Client: My target is the oxoglutarate dehydrogenase inhibitor from Anaeromyxobacter, or possibly one domain of it.

Target sequence: MLATFDLAGPAAAPSLVCSFASHLDAFGRVLRLSDGLTIGRADQADLPVDDRGASRLHARIARRQDGAWTITDLGSTNGTFVNGVRVRSAVLRDGDEIRVGAVTAFRFSARGDLRRTALAA

Starting minibinder: MTNEERKKILEELQKIATEKYKSGKLSEELYKIYMKFAKWLHKNIDLFTDEAIDASIKFQKWFLASQ

How does the binder sit?

Consultant: The structures and binding effects here are all computed, so however reasonable they seem, they are not measurements. The binder docks through its second and third helices. Its Phe37, Trp40, Leu41 and Phe48 gather around a hydrophobic target patch formed by Phe20, Leu24 and Phe27. Binder Ser56 hydrogen-bonds to the backbone of target Ser19, while binder Phe59, Trp62 and Phe63 cover the surface around target Arg99 and Val103.

Client: With that as the baseline, what about mutating binder Ala55 to His? The alanine rests against target Arg107.

Consultant: That is expected to reduce affinity. His55 hydrogen-bonds to Arg107, but binder Lys58 loses its bond to the backbone of target Gly95. The larger ring may shift the helix.

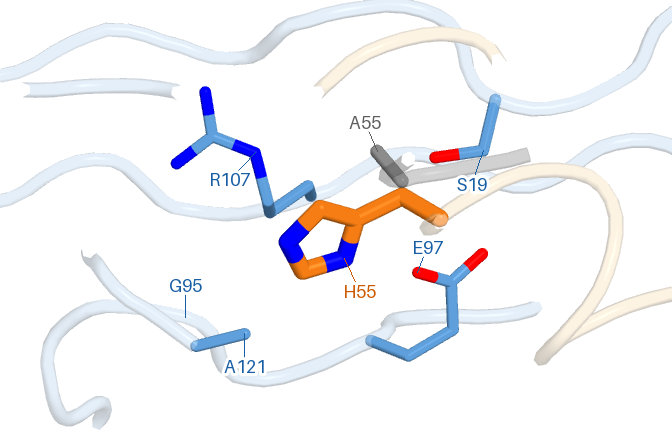
Ala55 to His near target Ser19, Glu97 and Arg107, with the old side chain gray, the new one orange and target residues blue. In every panel, a dashed line is a polar contact in that particular model; some don't hold up in repeat predictions, and the text doesn't count them.

Client: And Phe37 to Tyr with Leu41 to Ala? Both touch target Phe27, and Phe37 also reaches target Phe20 and Leu24.

Consultant: A large drop in affinity is expected, and the variant has no reliable docked structure. Burying a hydroxyl or leaving a cavity could each upset this hydrophobic cluster, and their effects can't be separated.

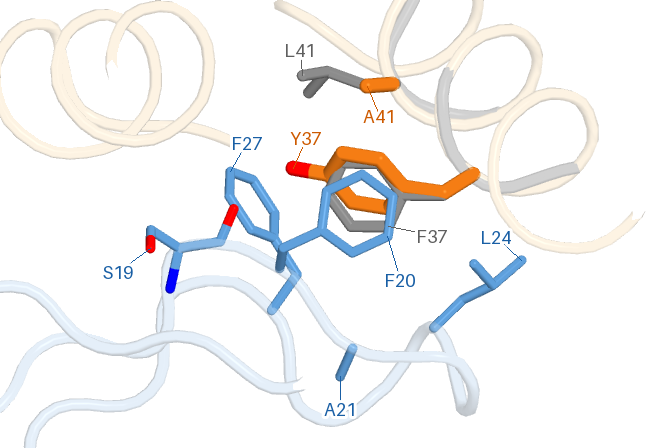
Phe37 to Tyr and Leu41 to Ala, overlaid on the baseline's pose beside target Phe20, Leu24 and Phe27.

Client: What about Phe48 to Leu, in the binder loop that lies on target Phe27?

Consultant: This mutation is expected to reduce affinity sharply, and the binder's placement becomes uncertain. Leucine is still hydrophobic, so the size or flat face of the ring probably matters.

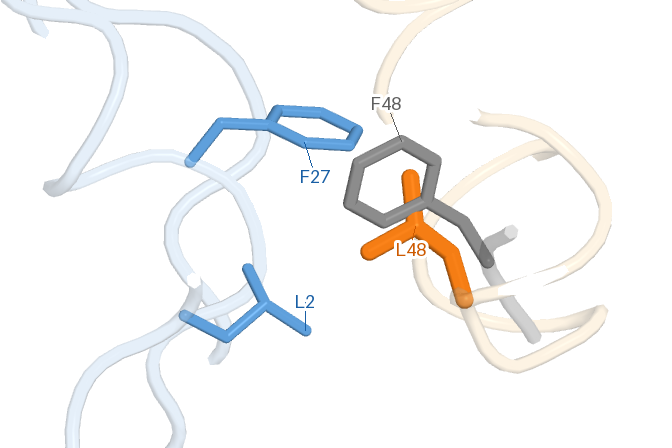
Phe48 to Leu, with target Leu2 and Phe27.

Client: Suppose we pair Tyr34 to Phe with Ala55 to Gly. They contact target Phe20 and Arg107, respectively.

Consultant: Together they are expected to enhance affinity, and this variant becomes the baseline. Phe34 stays against Phe20, while Gly55 only grazes target Ser19, Glu97 and Arg107. Dropping the hydroxyl may suit a nonpolar contact, or glycine may let the helix settle closer, but neither gets separate credit.

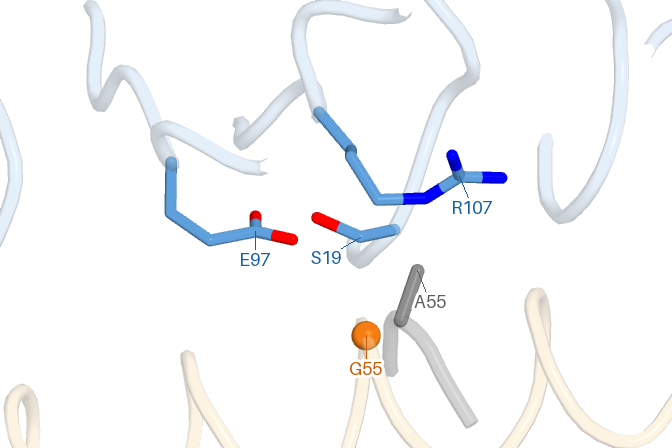
Ala55 to Gly, facing target Ser19, Glu97 and Arg107.

Client: How about Leu47 to Phe with Gln60 to Glu? Leu47 brushes target Ala118 and Leu119, and Gln60 leans on target Phe20.

Consultant: Expected affinity falls steeply. Binder Phe47 and Thr49 gain backbone hydrogen bonds to target Leu119 and Thr117, but binder Lys58 loses target Gly95 and Glu97, and binder Trp62 loses target Asn83. Glu60 remains against Phe20, where a negative charge may be costly, though either mutation could be responsible.

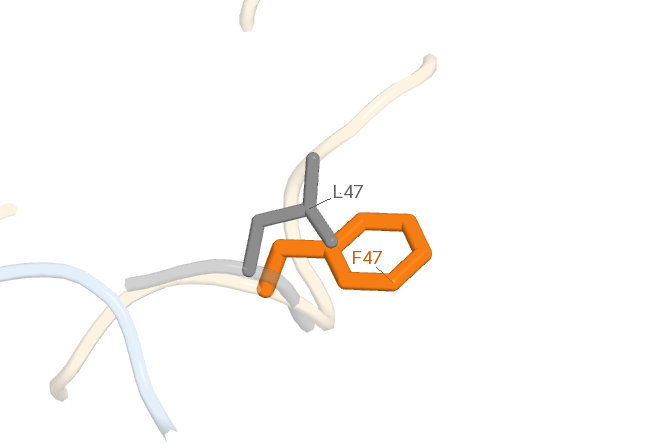
The binder's Leu47 to Phe mutation in close-up.

Client: And Trp40 to Phe with Ser56 to Ala? The tryptophan spans target Leu24 and Phe27, while the serine touches Phe27 and bonds to the backbone of target Ser19.

Consultant: The pair is expected to reduce affinity greatly. Phe40 reaches only Leu24, and Ala56 keeps Phe27 but has no hydroxyl to offer Ser19. Both losses plausibly contribute.

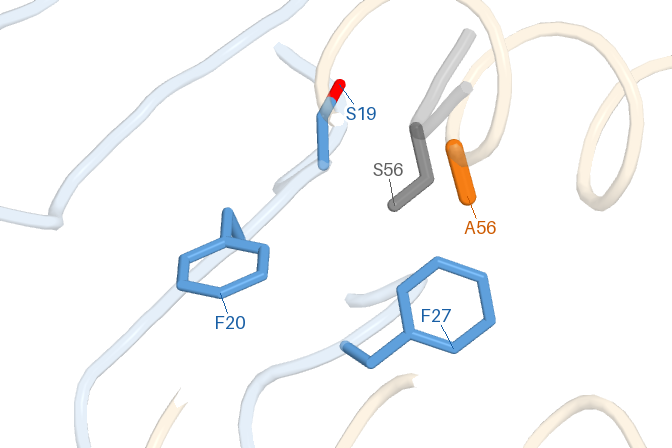
Ser56 to Ala, among target Ser19, Phe20 and Phe27.

Client: What happens with Glu29 to Tyr? It forms a salt bridge with target Arg52 in the starting design, but has no stable contact in this baseline.

Consultant: Lower affinity is expected. Tyr29 lies against Arg52, while binder Lys58 slips off target Glu97. Even without a steady bridge, a negative charge may suit that arginine's surroundings better than a ring.

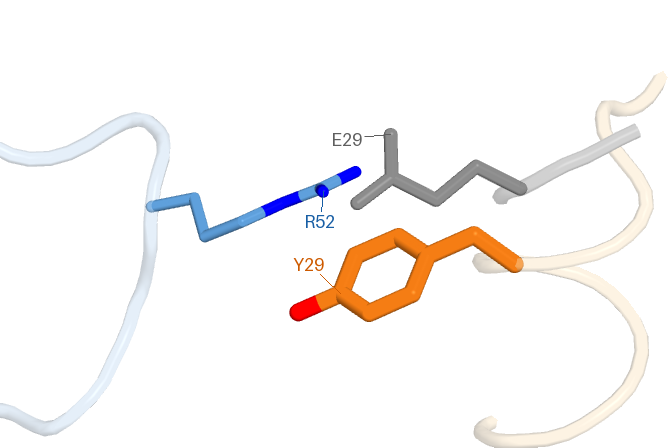
Glu29 to Tyr beside target Arg52.

Client: What if Phe48 to Leu comes with Ala52 to Gly? Both binder residues sit on target Phe27.

Consultant: That is expected to reduce affinity substantially. Leu48 does reach Phe27 here, but Gly52 hardly meets it or target Thr117. Binder Ser56 also loses Phe27, and binder Phe34 loses target Phe20, suggesting looser packing overall. Since Leu48 fares poorly alone, the glycine's share is unclear.

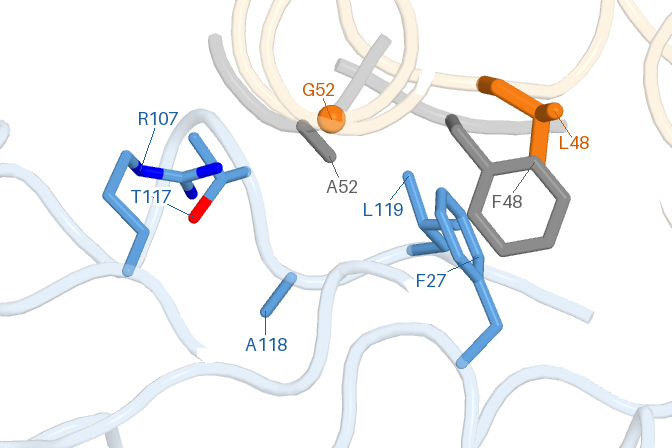
Phe48 to Leu and Ala52 to Gly, near target Phe27, Thr117, Ala118 and Leu119.

Client: And Leu30 to Gly with Ile33 to Leu? Leu30 skims target Ala102 and Val103, and Ile33 contacts target Ser22 and Val103.

Consultant: The expectation is much weaker binding, with no dependable binding mode. Glycine could destabilize the helix, or leucine's different branching could fit poorly, but there are no contacts to settle it.

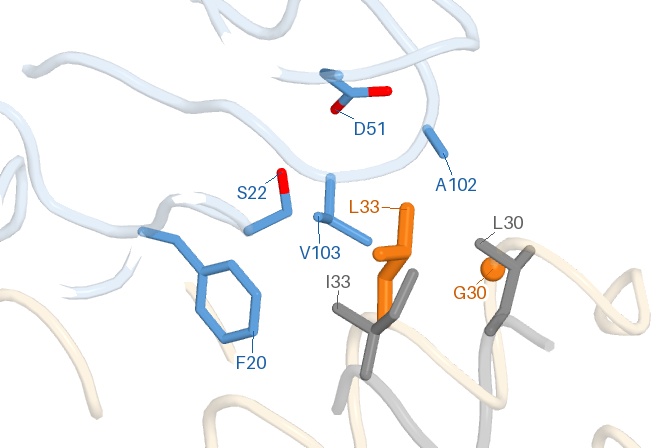
Leu30 to Gly and Ile33 to Leu, with target Phe20, Ser22, Ala102 and Val103.

Client: Consider Gln60 to Tyr with Phe63 to Ile. Their target partners are Phe20 and Val103, respectively.

Consultant: These are expected to reduce affinity. Tyr60 keeps Phe20, but Ile63 leaves Val103 and scarcely reaches target Arg99. Binder Asn3 and Arg6 pick up target Thr117, and binder Ile33 trades target Ser22 for Phe20. Meanwhile binder Lys36 loses target Leu24, and binder Ser56 loses its hydrogen bond. The binder seems to shift, giving up central contacts for outlying ones.

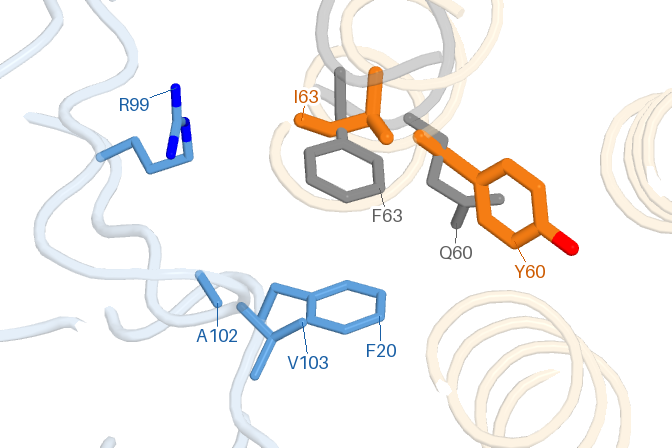
Gln60 to Tyr and Phe63 to Ile, near target Phe20, Arg99 and Val103.

Client: What about Trp62 to Tyr? The tryptophan covers target Asn83, Gly84, Glu97 and Arg99.

Consultant: This one is expected to enhance affinity, so it joins the baseline. Tyr62 keeps Asn83, Gly84 and Glu97 but releases Arg99. No added contact explains the gain, though this polar surface may prefer a less bulky, less hydrophobic side chain.

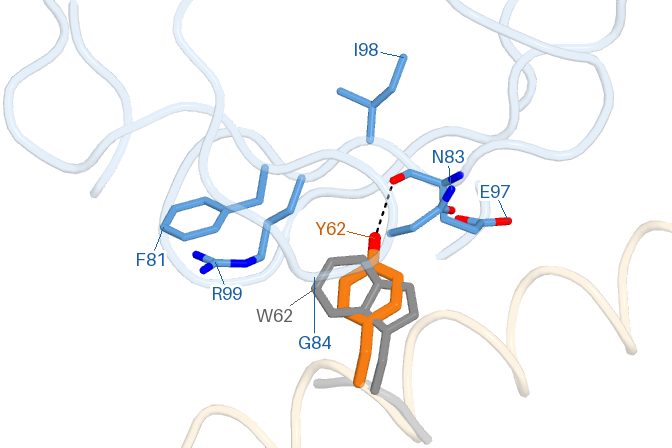
Trp62 to Tyr, by target Asn83, Gly84, Glu97 and Arg99.

Client: And Lys36 to Trp, where the lysine lies along target Leu24?

Consultant: Affinity is expected to fall a long way, and no convincing complex emerges. A flexible chain can touch leucine while keeping its charged tip in water, whereas a rigid indole may not fit.

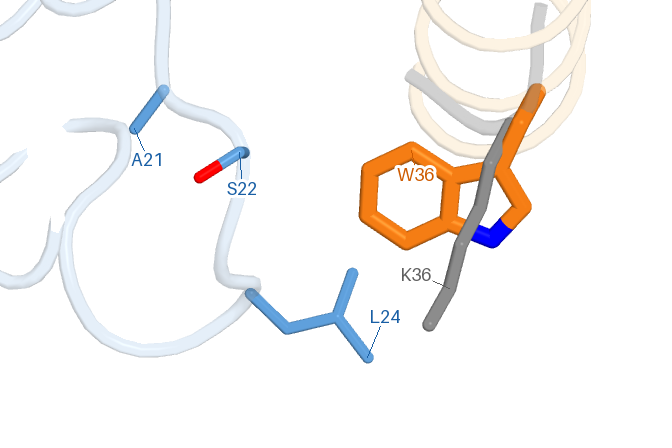
Lys36 to Trp, next to target Ala21, Ser22 and Leu24.

Client: How about Lys36 to Arg with Tyr62 to Arg? Lys36 has that Leu24 contact, and Tyr62 meets target Asn83, Gly84 and Glu97.

Consultant: Higher affinity is expected, and both mutations enter the baseline. Arg36 keeps Leu24, while Arg62 forms a salt bridge with Glu97 and hydrogen-bonds to the Asn83 backbone. These may outweigh the contacts that binder Ile33, Ala52 and Lys58 lose with target Val103, Phe27 and Gly95, respectively, though Arg36 could also contribute.

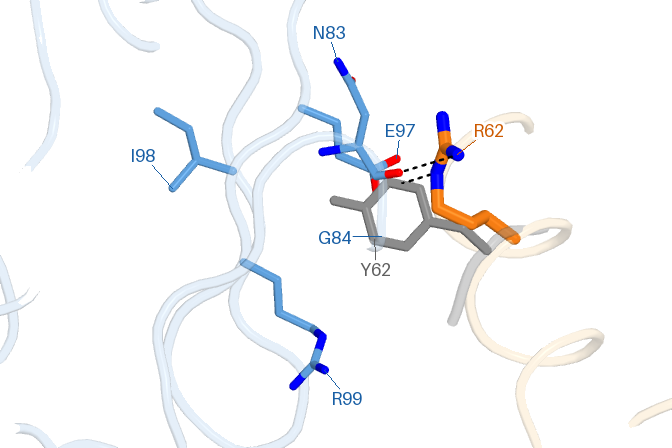
Tyr62 to Arg, with target Asn83, Gly84, Glu97 and Arg99.

Client: What about Trp40 to Phe with Arg62 to Ser? Trp40 spans target Leu24 and Phe27, and Arg62 holds target Asn83 and Glu97.

Consultant: The combination is expected to reduce affinity. Phe40 again misses Phe27, and Ser62 offers Glu97 a hydrogen bond in place of the salt bridge. Binder residues 47 to 49 lose contacts with target residues 117 to 119. Small gains, including a bond from binder Lys58 to Asn83, apparently don't compensate.

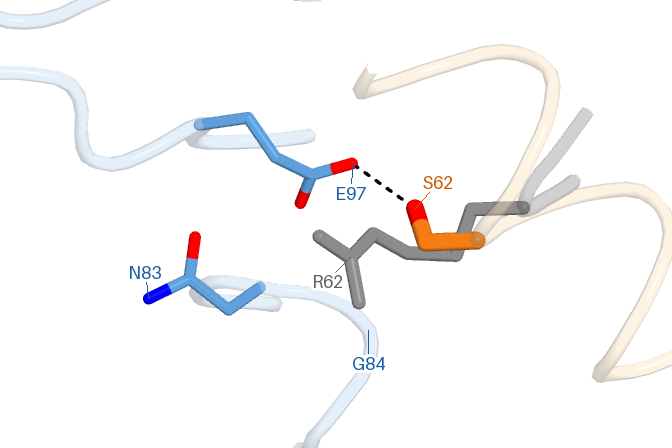
Arg62 to Ser, near target Asn83, Gly84 and Glu97.

Client: And Arg62 to Asp alone, replacing the partner of target Asn83 and Glu97?

Consultant: Expected affinity goes down. Asp62 puts a negative charge close to Glu97, and binder Leu47, Thr49 and Ala52 lose contacts with target Leu119 or Thr117. Repulsion replacing attraction is the likely cause, which supports a role for the arginine's charge.

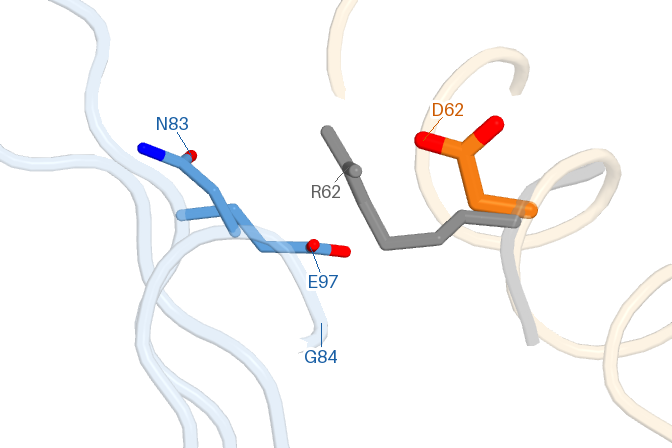
Arg62 to Asp, facing target Asn83, Gly84 and Glu97.

Client: What does Phe59 to Ile do? The ring sits among target Phe20, Glu97, Arg99, Val103 and Ala105.

Consultant: It is expected to reduce affinity markedly. Ile59 keeps Glu97 and Ala105 and adds target Ser19, but loses Phe20, Arg99 and Val103. Binder Ile33 and Thr49 gain contacts with Val103 and target Leu119, yet these seem unable to replace a ring that spans the site.

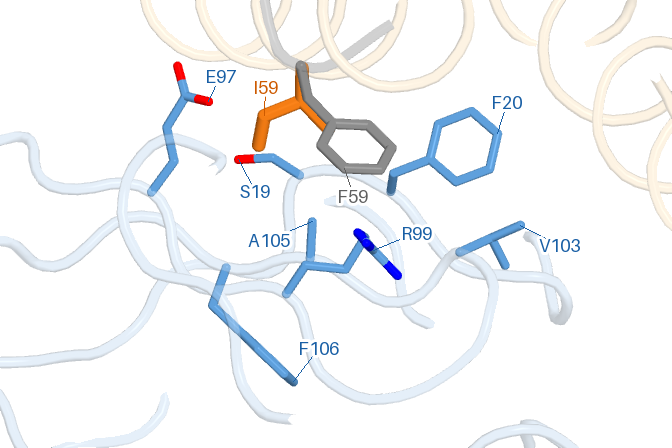
Phe59 to Ile, surrounded by target Ser19, Phe20, Glu97, Arg99, Val103 and Ala105.

Client: Which design comes out best overall?

Consultant: The one carrying Tyr34 to Phe, Lys36 to Arg, Ala55 to Gly and Trp62 to Arg. Its interface is confidently modelled, and it is expected to bind far more strongly than the starting design.

Its sequence: MTNEERKKILEELQKIATEKYKSGKLSEELYKIFMRFAKWLHKNIDLFTDEAIDGSIKFQKRFLASQ

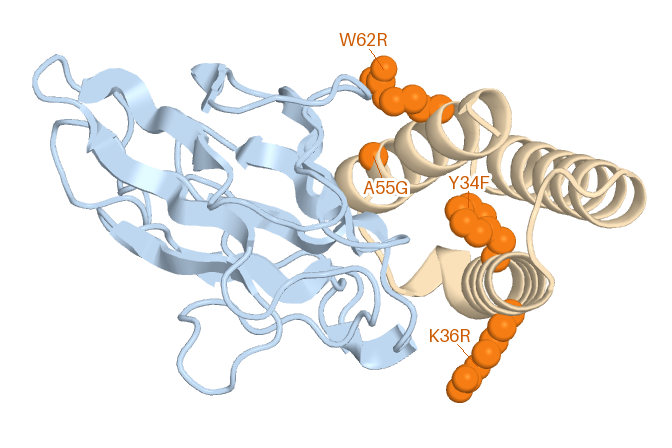
The final complex, with the target pale blue, the binder pale orange and side chains that differ from the start as orange spheres.

Client: So what does this target want from a binder?

Consultant: The predictions favor close hydrophobic coverage of target Phe20, Leu24 and Phe27, supplied by binder Phe34, Phe37, Trp40, Leu41 and Phe48, with binder Phe59 and Phe63 extending it to target Val103. The case for an aromatic ring is clearest at 48 and 59, where single mutations isolate it.

Around that core, they favor a serine at binder position 56 for the target's Ser19 backbone, a small residue at 55, a long, flexible, positive side chain at 36, and arginine at 62 facing target Glu97. In the final model, binder Glu51 also pairs with target Arg107, and binder Leu47 and Thr49 make backbone bonds to target Leu119 and Thr117.

They argue against shrinking the core's side chains, placing bulky rings at binder positions 29, 36 or 55, and putting a negative charge opposite target Glu97.